The target was the chemotaxis protein CheW from Lutispora saccharofermentans.

Target sequence: MNYTDKNNQFVVFELDNEEYGIDILRVKTIEKMSNITRVPKTALYIKGVINLRGEIVPIIDLREKFNLDKKEESENTRIIIVYVDDINVGLIVDSASKVIEISNDMIELPPESLGNTEQNNIYGIGKVDDKIITLLDVKKLLNV

Starting binder sequence: QTLWEVFRSEDPEAFEFVEPAIEALASFLLIPTREERRRAWREAQRRVQELAEEYERRLRRRQ

Predicted complex (target, then binder):
């Protein structure tokens, strides 16, 4: 994935009062919370599945995947449906309300850029309008 | 009509019929390797579709 080549636009979402971004080209749609069908025998962060207009989509809770404190669902809670090729996954986030443009020269590599891949989920750090936005790589996040 | 509409109709046989494929689909992220994870996704999606079609055929025969 190359988030800087096509349009430099990111869907911005919040987790625990921090802003994150996902390349808009990886986002299929953003949905309000809906009834998630729980599926037994999965990890805690795998909440289950939803029916998205005839497609069965697994749903994960990003707070739990990132080991953040649990938060009650609110009116702002959203499911971001992301995709890589034919794989679709929904990400539960605290809010997702804007798309911003971040130029290439405002994106820095994460602190451990010397071939260390333990922060595989982070592609870069965007600095725009005095804000810090952590840019996630969806392909690495899903490891697909 | 989708598989979800069918087994949300309070038909526990429908849910039990497709549950293993739904479990595989939900759990694909637990598979450690990228190649196996992608393969598991495609297999689970195919199984869900196959079971949904089979269940619809069963409903038609009940008429």
């Amino acid at each position: 994935m190359n988030y800087t080549d096509k349009n430099n636009q990111f869907v911005v979402f919040e987790l625990d009062n921090e802003e994150y971004g996902i390349d808009i080209l990886r986002v299929k749609t953003i949905e309000k919370m809906s009834n998630i069908t729980r599926v037994p025998k999965t990890a805690l962060y795998i909440k289950g599945v939803i029916n998205l207009r005839g497609e069965i989509v697994p749903i994960i809770d990003l707070r739990e995947k990132f080991n953040l404190d649990k938060k009650e669902e609110s009116e702002n809670t959203r499911i971001i449906i992301v995709y890589v090729d034919d794989i679709n996954v929904g990400l539960i986030v605290d809010s997702a309300s804007k798309v911003i443009e971040i130029s290439n020269d405002m994106i820095e590599l994460p602190p451990e850029s010397l071939g260390n891949t333990e922060q595989n989920n982070i592609y870069g750090i965007g600095k725009v309008d005095d804000k810090i936005i952590t840019l996630l790589d969806v392909k690495k996040l899903l490891n697909v | 009509q989708t598989l979800w509409e069918v087994f949300r109709s309070e038909d526990p046989e429908a849910f039990e019929f497709v549950e293993p494929a739904i479990e595989a689909l939900a759990s694909f992220l637990l598979i450690p390797t990228r190649e196996e994870r992608r393969r598991a996704w495609r297999e689970a999606q195919r199984r869900v579709q196959e079971l949904a079609e089979e269940y619809e055929r069963r409903l038609r025969r009940r008429q």

All structures and binding effects described here were predicted by computation, and none was measured.

## Mutant 1: positions 23 and 34

The starting binder received tyrosine in place of both Glu23, which lay against target Val39, and Arg34, which lay against target Asn143 and Val144. With these swaps introduced, predicted binding weakened greatly, and the starting design was kept. No reliable complex emerged, so contacts could not show which tyrosine was responsible.

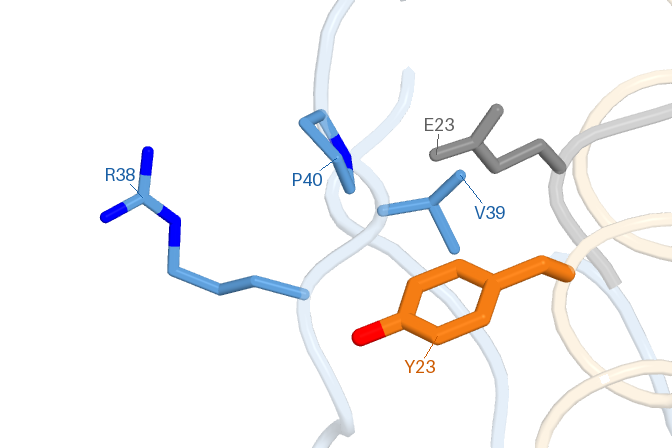
Tyrosine in place of binder Glu23 near target Arg38, Val39 and Pro40, with the old side chain gray, the new one orange and target residues blue. In every panel, a dashed line is a polar contact in that particular model; only those that persist from model to model count as bonds in the text.

## Mutant 2: positions 4 and 25

This mutant carried arginine in place of Trp4, which contacted target Asn51 and Ile56, and tyrosine in place of Leu25, which contacted target Ile56 and Pro58. The pair was expected to weaken the complex severely and was discarded. The binder could not be placed with confidence. A new charge or a larger ring may have suited the nonpolar surface around target Ile56 poorly.

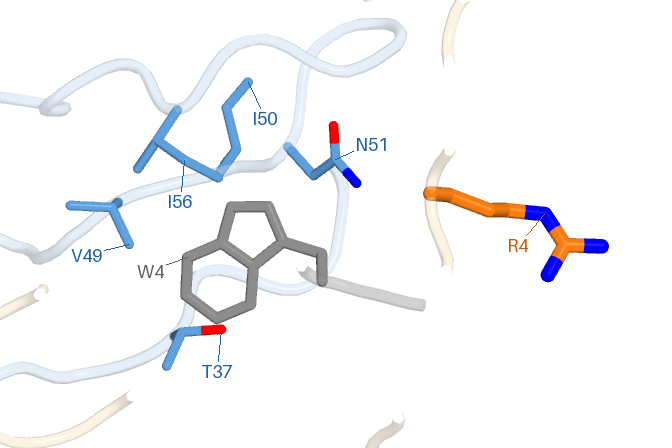
Arginine in place of binder Trp4, overlaid on the earlier design's pose, near target Val49, Asn51 and Ile56.

## Mutant 3: positions 4 and 23

The swaps were glutamate in place of Trp4, in the first helix against target Asn51 and Ile56, and isoleucine in place of Glu23, in the second helix against target Val39. Once both were made, the binder was predicted to bind more tightly, and it became the best design so far.

Binder Ile23 rested on target Pro40, while Glu4 only grazed target Asn51. Binder Phe7 gained contacts with target Val49, Asn51 and Ile56, although losses elsewhere included the salt bridge from binder Arg42 to target Asp86. Phe7 may have taken over the tryptophan's role, and isoleucine plausibly suited the nonpolar proline ring, but neither swap was tested alone.

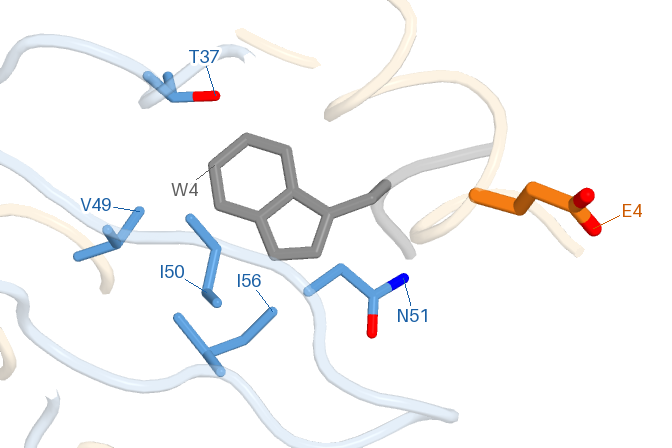
Glutamate in place of binder Trp4, near target Val49, Asn51 and Ile56.

## Mutant 4: positions 34 and 37

The third helix received valine in place of Arg34 and lysine in place of Arg37. Both arginines contacted target Asn143 and Val144, the first hydrogen bonding to Asn143 and the second to the backbone of target Leu142. The change seemed to do little to predicted binding and was not retained.

Binder Val34 kept the packing without the hydrogen bond, and Lys37 bonded to the target backbone at Leu142 and Asn143. Neither arginine appeared essential when similar contacts survived.

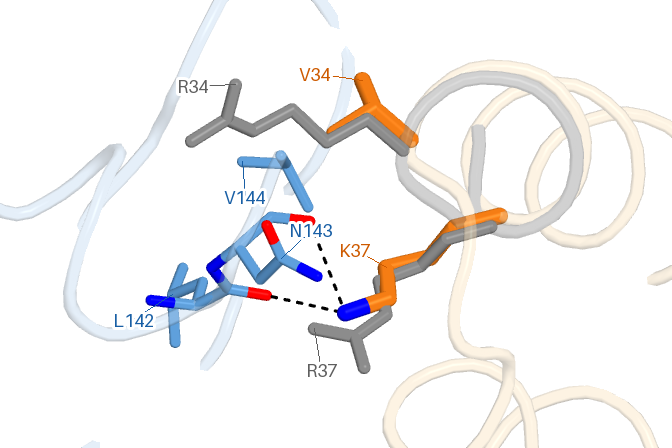
Lysine in place of binder Arg37 and valine in place of Arg34, near target Leu142, Asn143 and Val144.

## Mutant 5: positions 7 and 34

Leucine was put in place of Phe7, which covered target Thr37, Val49, Asn51 and Ile56, and phenylalanine in place of Arg34, beside target Asn143 and Val144. With these swaps introduced, computed binding fell sharply, and the mutant was dropped.

Binder Leu7 reached only target Ile56, and Phe34 touched only target Asn143, without a hydrogen bond. The reduced coverage probably outweighed gains elsewhere, including a hydrogen bond from binder Ser27 to target Thr42.

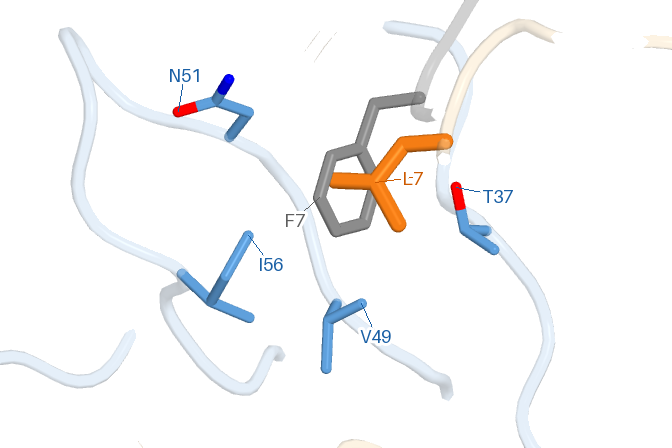
Leucine in place of binder Phe7, near target Thr37, Val49, Asn51 and Ile56.

## Mutant 6: positions 30 and 37

This mutant had methionine in place of Leu30, which sat on target Ile46, and glutamine in place of Arg37, which bonded to the backbone of target Leu142. The swaps were expected to weaken the complex greatly and were rejected. No dependable structure was available to explain this. Since lysine had been tolerated at binder position 37, loss of positive charge may have contributed.

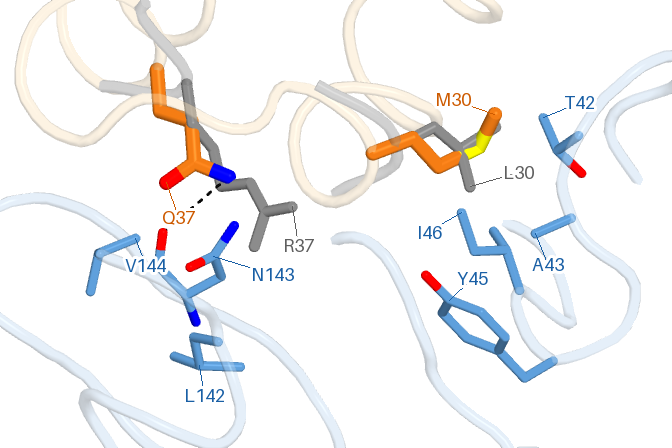
Glutamine in place of binder Arg37 and methionine in place of Leu30, near target Ile46, Leu142, Asn143 and Val144.

## Mutant 7: positions 26 and 41

Aspartate was put in place of Ala26, which lightly touched a largely nonpolar target patch including Val39, Ile46, Val49 and Pro58. Leucine went in place of Trp41, which contacted target Pro58, Asp86, Ile87 and Asn88 and bonded to the Asp86 backbone. Once so altered, the binder was predicted to bind far more loosely and was set aside.

Its placement was uncertain. Burying a charge and removing a broad, hydrogen-bonding ring were both plausible costs.

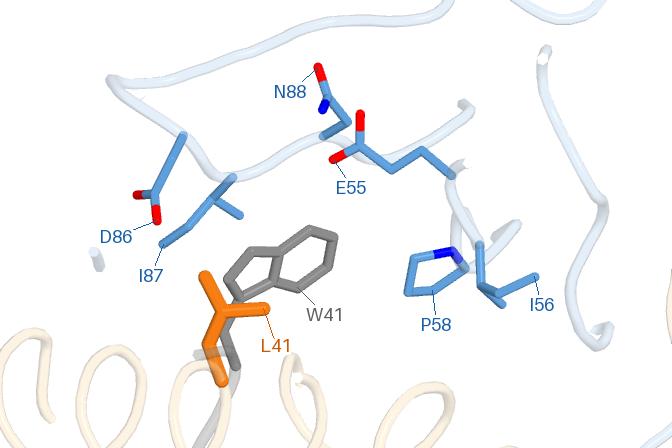
Leucine in place of binder Trp41, overlaid on the earlier design's pose, near target Pro58, Asp86, Ile87 and Asn88.

## Mutant 8: positions 23 and 48

Alanine was put in place of both Ile23, which rested on target Pro40, and Val48, which grazed target Ile56. The change seemed to hurt predicted binding badly and was not kept.

Binder Ala23 only brushed target Val39, and Ala48 made no lasting contact. Lost nonpolar surface was the likely cost, even though binder Arg42 regained its salt bridge to target Asp86.

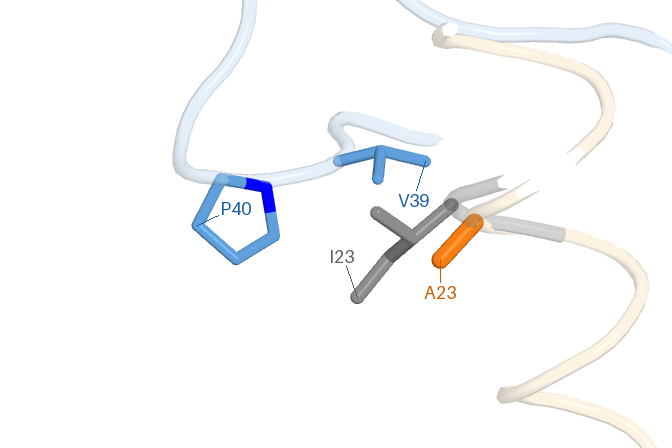
Alanine in place of binder Ile23, near target Val39 and Pro40.

## Mutant 9: positions 38 and 41

Valine went in place of Arg38, which formed a salt bridge with target Asp85, touched target Val144 and lay near the like charge of target Lys139. Leucine again went in place of Trp41, against target Pro58 and Asp86 through Asn88. With both introduced, modelled binding weakened greatly, and neither was retained.

No reliable pose was found. A second loss involving binder Leu41 suggested a need for a ring there, although both mutants carried another swap.

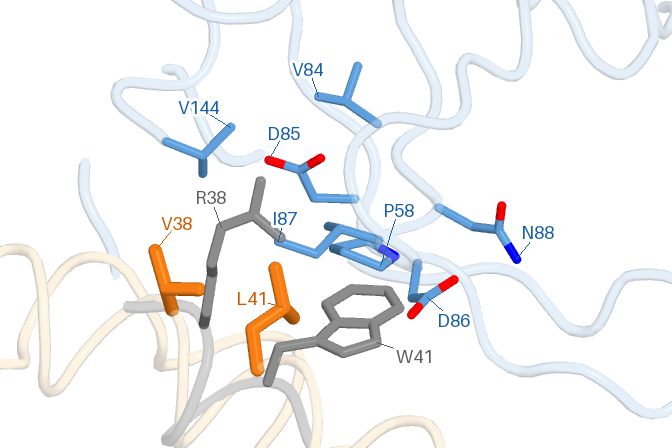
Leucine in place of binder Trp41 and valine in place of Arg38, near target Pro58, Asp85, Asp86, Ile87 and Val144.

## Mutant 10: positions 22 and 34

The swaps were glutamine in place of Ile22, which contacted target Val49, and tyrosine in place of Arg34, which bonded to target Asn143. They were expected to weaken the complex severely and were discarded.

The new contacts could not be established. A polar amide may have matched the target valine poorly, and every mutant with an aromatic ring at binder position 34 had fared badly.

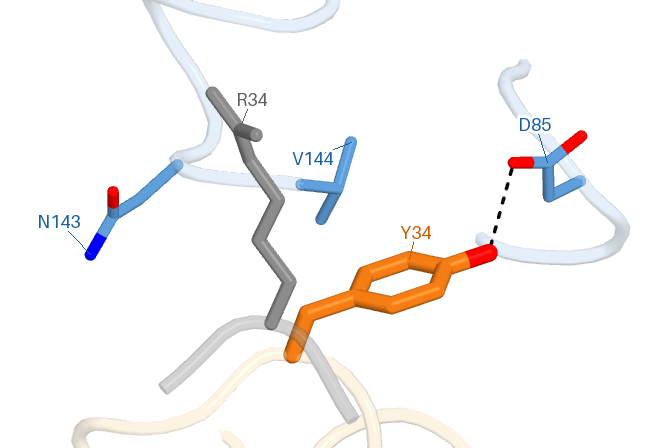
Tyrosine in place of binder Arg34, near target Asp85, Asn143 and Val144.

## Mutant 11: positions 23 and 32

This mutant carried arginine in place of Ile23, against target Pro40, and leucine in place of Pro32, a loop residue whose backbone bonded to target Asn143. Once these were made, the binder was predicted to hold the target far more loosely, so mutant 3 remained the best design so far.

The bound arrangement was unresolved. Arginine may have disrupted nonpolar packing, or removing proline may have loosened the loop.

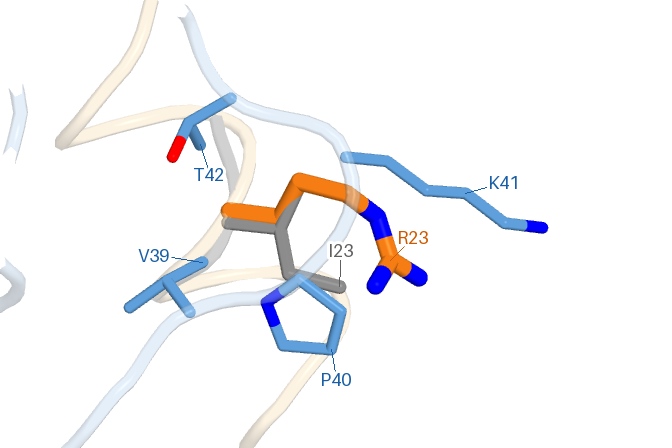
Arginine in place of binder Ile23, near target Val39, Pro40, Lys41 and Thr42.

## Mutant 12: positions 25 and 41

Valine was put in place of Leu25, which contacted target Ile56, and tyrosine in place of Trp41, which lay across target Pro58 and Asp86 through Asn88. The change seemed to help predicted binding, and this mutant became the best design so far.

Binder Val25 contacted both Ile56 and Pro58 of the target. Tyr41 stayed against target Ile87 and exchanged the bond to the Asp86 backbone for hydrogen bonds to target Glu55 and the Asn88 backbone. Binder Arg42 also recovered its salt bridge to target Asp86. A ring bearing a hydroxyl plausibly suited this partly polar site, but the gain could not be assigned to either swap.

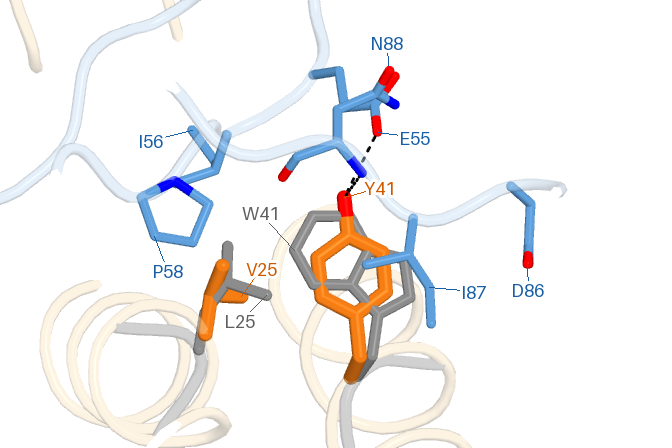
Tyrosine in place of binder Trp41 and valine in place of Leu25, near target Glu55, Ile56, Pro58, Ile87 and Asn88.

## Mutant 13: positions 22 and 26

The second helix received methionine in place of Ile22, against target Val49, and valine in place of Ala26, which grazed target Val39, Thr42, Ile46, Val49 and Pro58. With these swaps introduced, predicted binding dropped steeply, and both were rejected.

No trustworthy complex was obtained. Both side chains remained nonpolar, which pointed to shape or crowding as the cause.

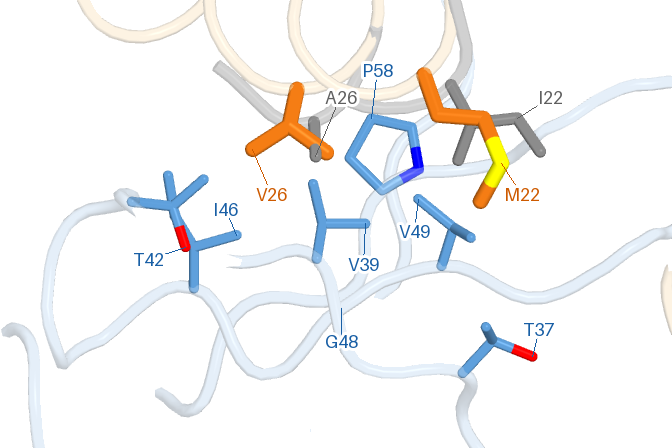
Valine in place of binder Ala26 and methionine in place of Ile22, near target Val39, Ile46, Val49 and Pro58.

## Mutant 14: positions 25 and 42

Isoleucine went in place of Val25, on target Ile56 and Pro58, and lysine in place of Arg42, the salt-bridge partner of target Asp86. The pair was expected to leave the complex about as stable as before and was not carried forward.

Binder Ile25 kept the same partners, whereas Lys42 made no persistent contact. The salt bridge therefore appeared dispensable, unless new packing, such as binder Leu29 on target Ile60, offset its loss.

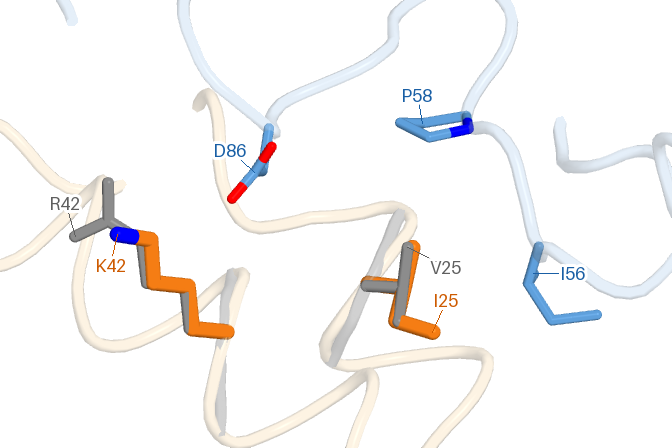
Isoleucine in place of binder Val25 and lysine in place of Arg42, near target Ile56, Pro58 and Asp86.

## Mutant 15: positions 30 and 52

This mutant had phenylalanine in place of Leu30, on target Ile46, and glycine in place of Ala52, which had no regular target contact. Once both were made, the binder was predicted to bind much more loosely and was dropped.

Binder Phe30 reached target Thr42 and Ala43 as well as Ile46, so the contacts did not explain the loss. Glycine may have destabilized the third helix, or the ring may have strained the fit.

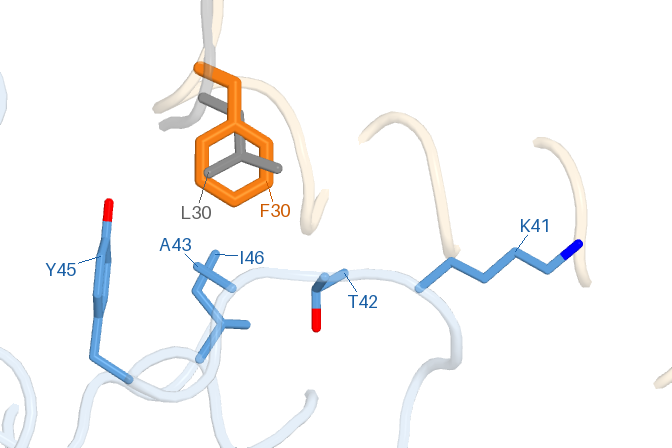
Phenylalanine in place of binder Leu30, near target Thr42, Ala43 and Ile46.

## Mutant 16: positions 26 and 50

Valine in place of Ala26, which skimmed the target patch around Ile46 and Val49, was paired with arginine in place of Glu50, which made no lasting target contact. The change seemed to hurt computed binding greatly and was discarded. The binder had no dependable placement, but the recurrence of valine at its position 26 supported crowding as a cause.

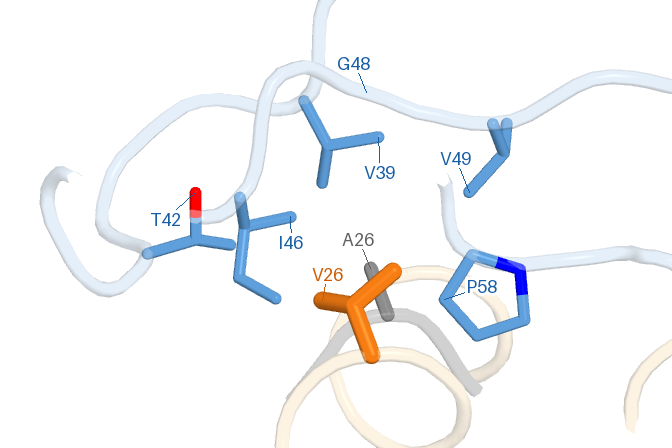
Valine in place of binder Ala26, near target Val39, Ile46, Val49 and Pro58.

## Mutant 17: positions 26 and 45

Valine in place of Ala26, facing the same patch, was combined with asparagine in place of Gln45, which bonded to the backbone of target Ile56. With these introduced, predicted binding weakened severely, and neither was kept.

The contacts were uncertain. The shorter amide may have missed the backbone, although binder Val26 had now accompanied large losses with three different partner swaps.

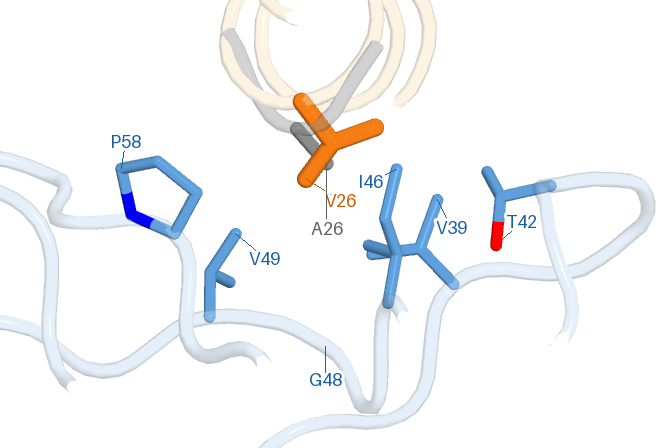
Valine in place of binder Ala26, near target Thr42, Ile46, Gly48 and Val49.

## Mutant 18: positions 25 and 42

Lysine was put in place of both Val25, on target Ile56 and Pro58, and Arg42, paired with target Asp86. The swaps were expected to weaken the complex greatly and were rejected.

No reliable structure emerged. This design differed from mutant 14 only at binder position 25, which implicated Lys25, probably because it placed a charge against nonpolar target residues.

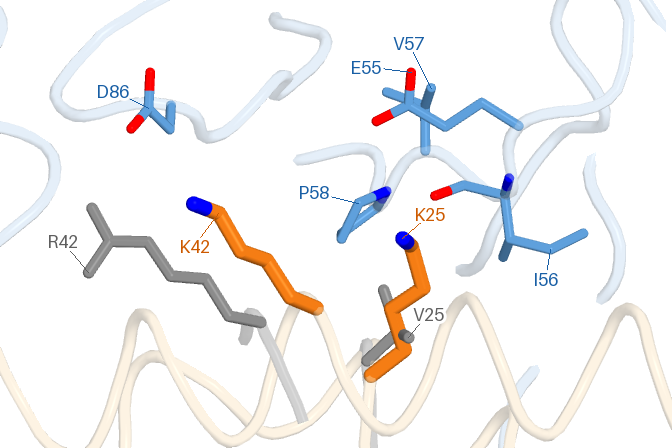
Lysine in place of binder Val25 and Arg42, near target Ile56, Pro58 and Asp86.

## The final design

Mutant 12 was the best overall, with far better predicted binding than the starting design. It carried glutamate in place of Trp4, isoleucine in place of Glu23, valine in place of Leu25 and tyrosine in place of Trp41.

Final binder sequence: QTLEEVFRSEDPEAFEFVEPAIIAVASFLLIPTREERRRAYREAQRRVQELAEEYERRLRRRQ

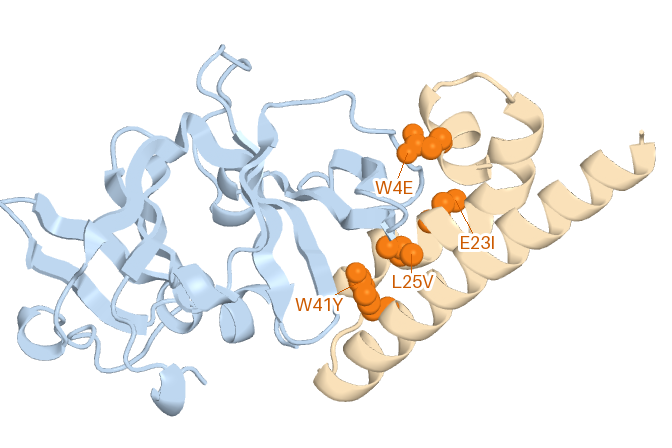
The final complex, with the target pale blue, the binder pale orange and side chains that differ from the start as orange spheres.

## What the predictions favored

The predictions favored a closely fitted nonpolar face on the binder. It comprised Phe7 across target Thr37, Val49 and Ile56, Ile22 on target Val49, Ile23 on target Pro40, and Leu30 on target Ile46. Valine or isoleucine suited position 25, over target Ile56 and Pro58, while position 26 appeared to need the small size of alanine. Binder Phe28 and Leu29 extended this face but were never varied.

On the third helix, they favored a hydrogen-bonding aromatic at position 41, tyrosine in the best design, and arginine or lysine at 37 to reach the target backbone at Leu142. Binder Gln45 supplied a bond to the backbone of target Ile56. Position 34 accepted arginine or valine, and position 42 arginine or lysine.

The predictions argued most directly against lysine at binder position 25. They also disfavored bulk or charge at 26, aromatics at 25 or 34, leucine at 7 or 41, and alanine, arginine or tyrosine at 23, although these preferences were inferred from paired swaps and remained less certain.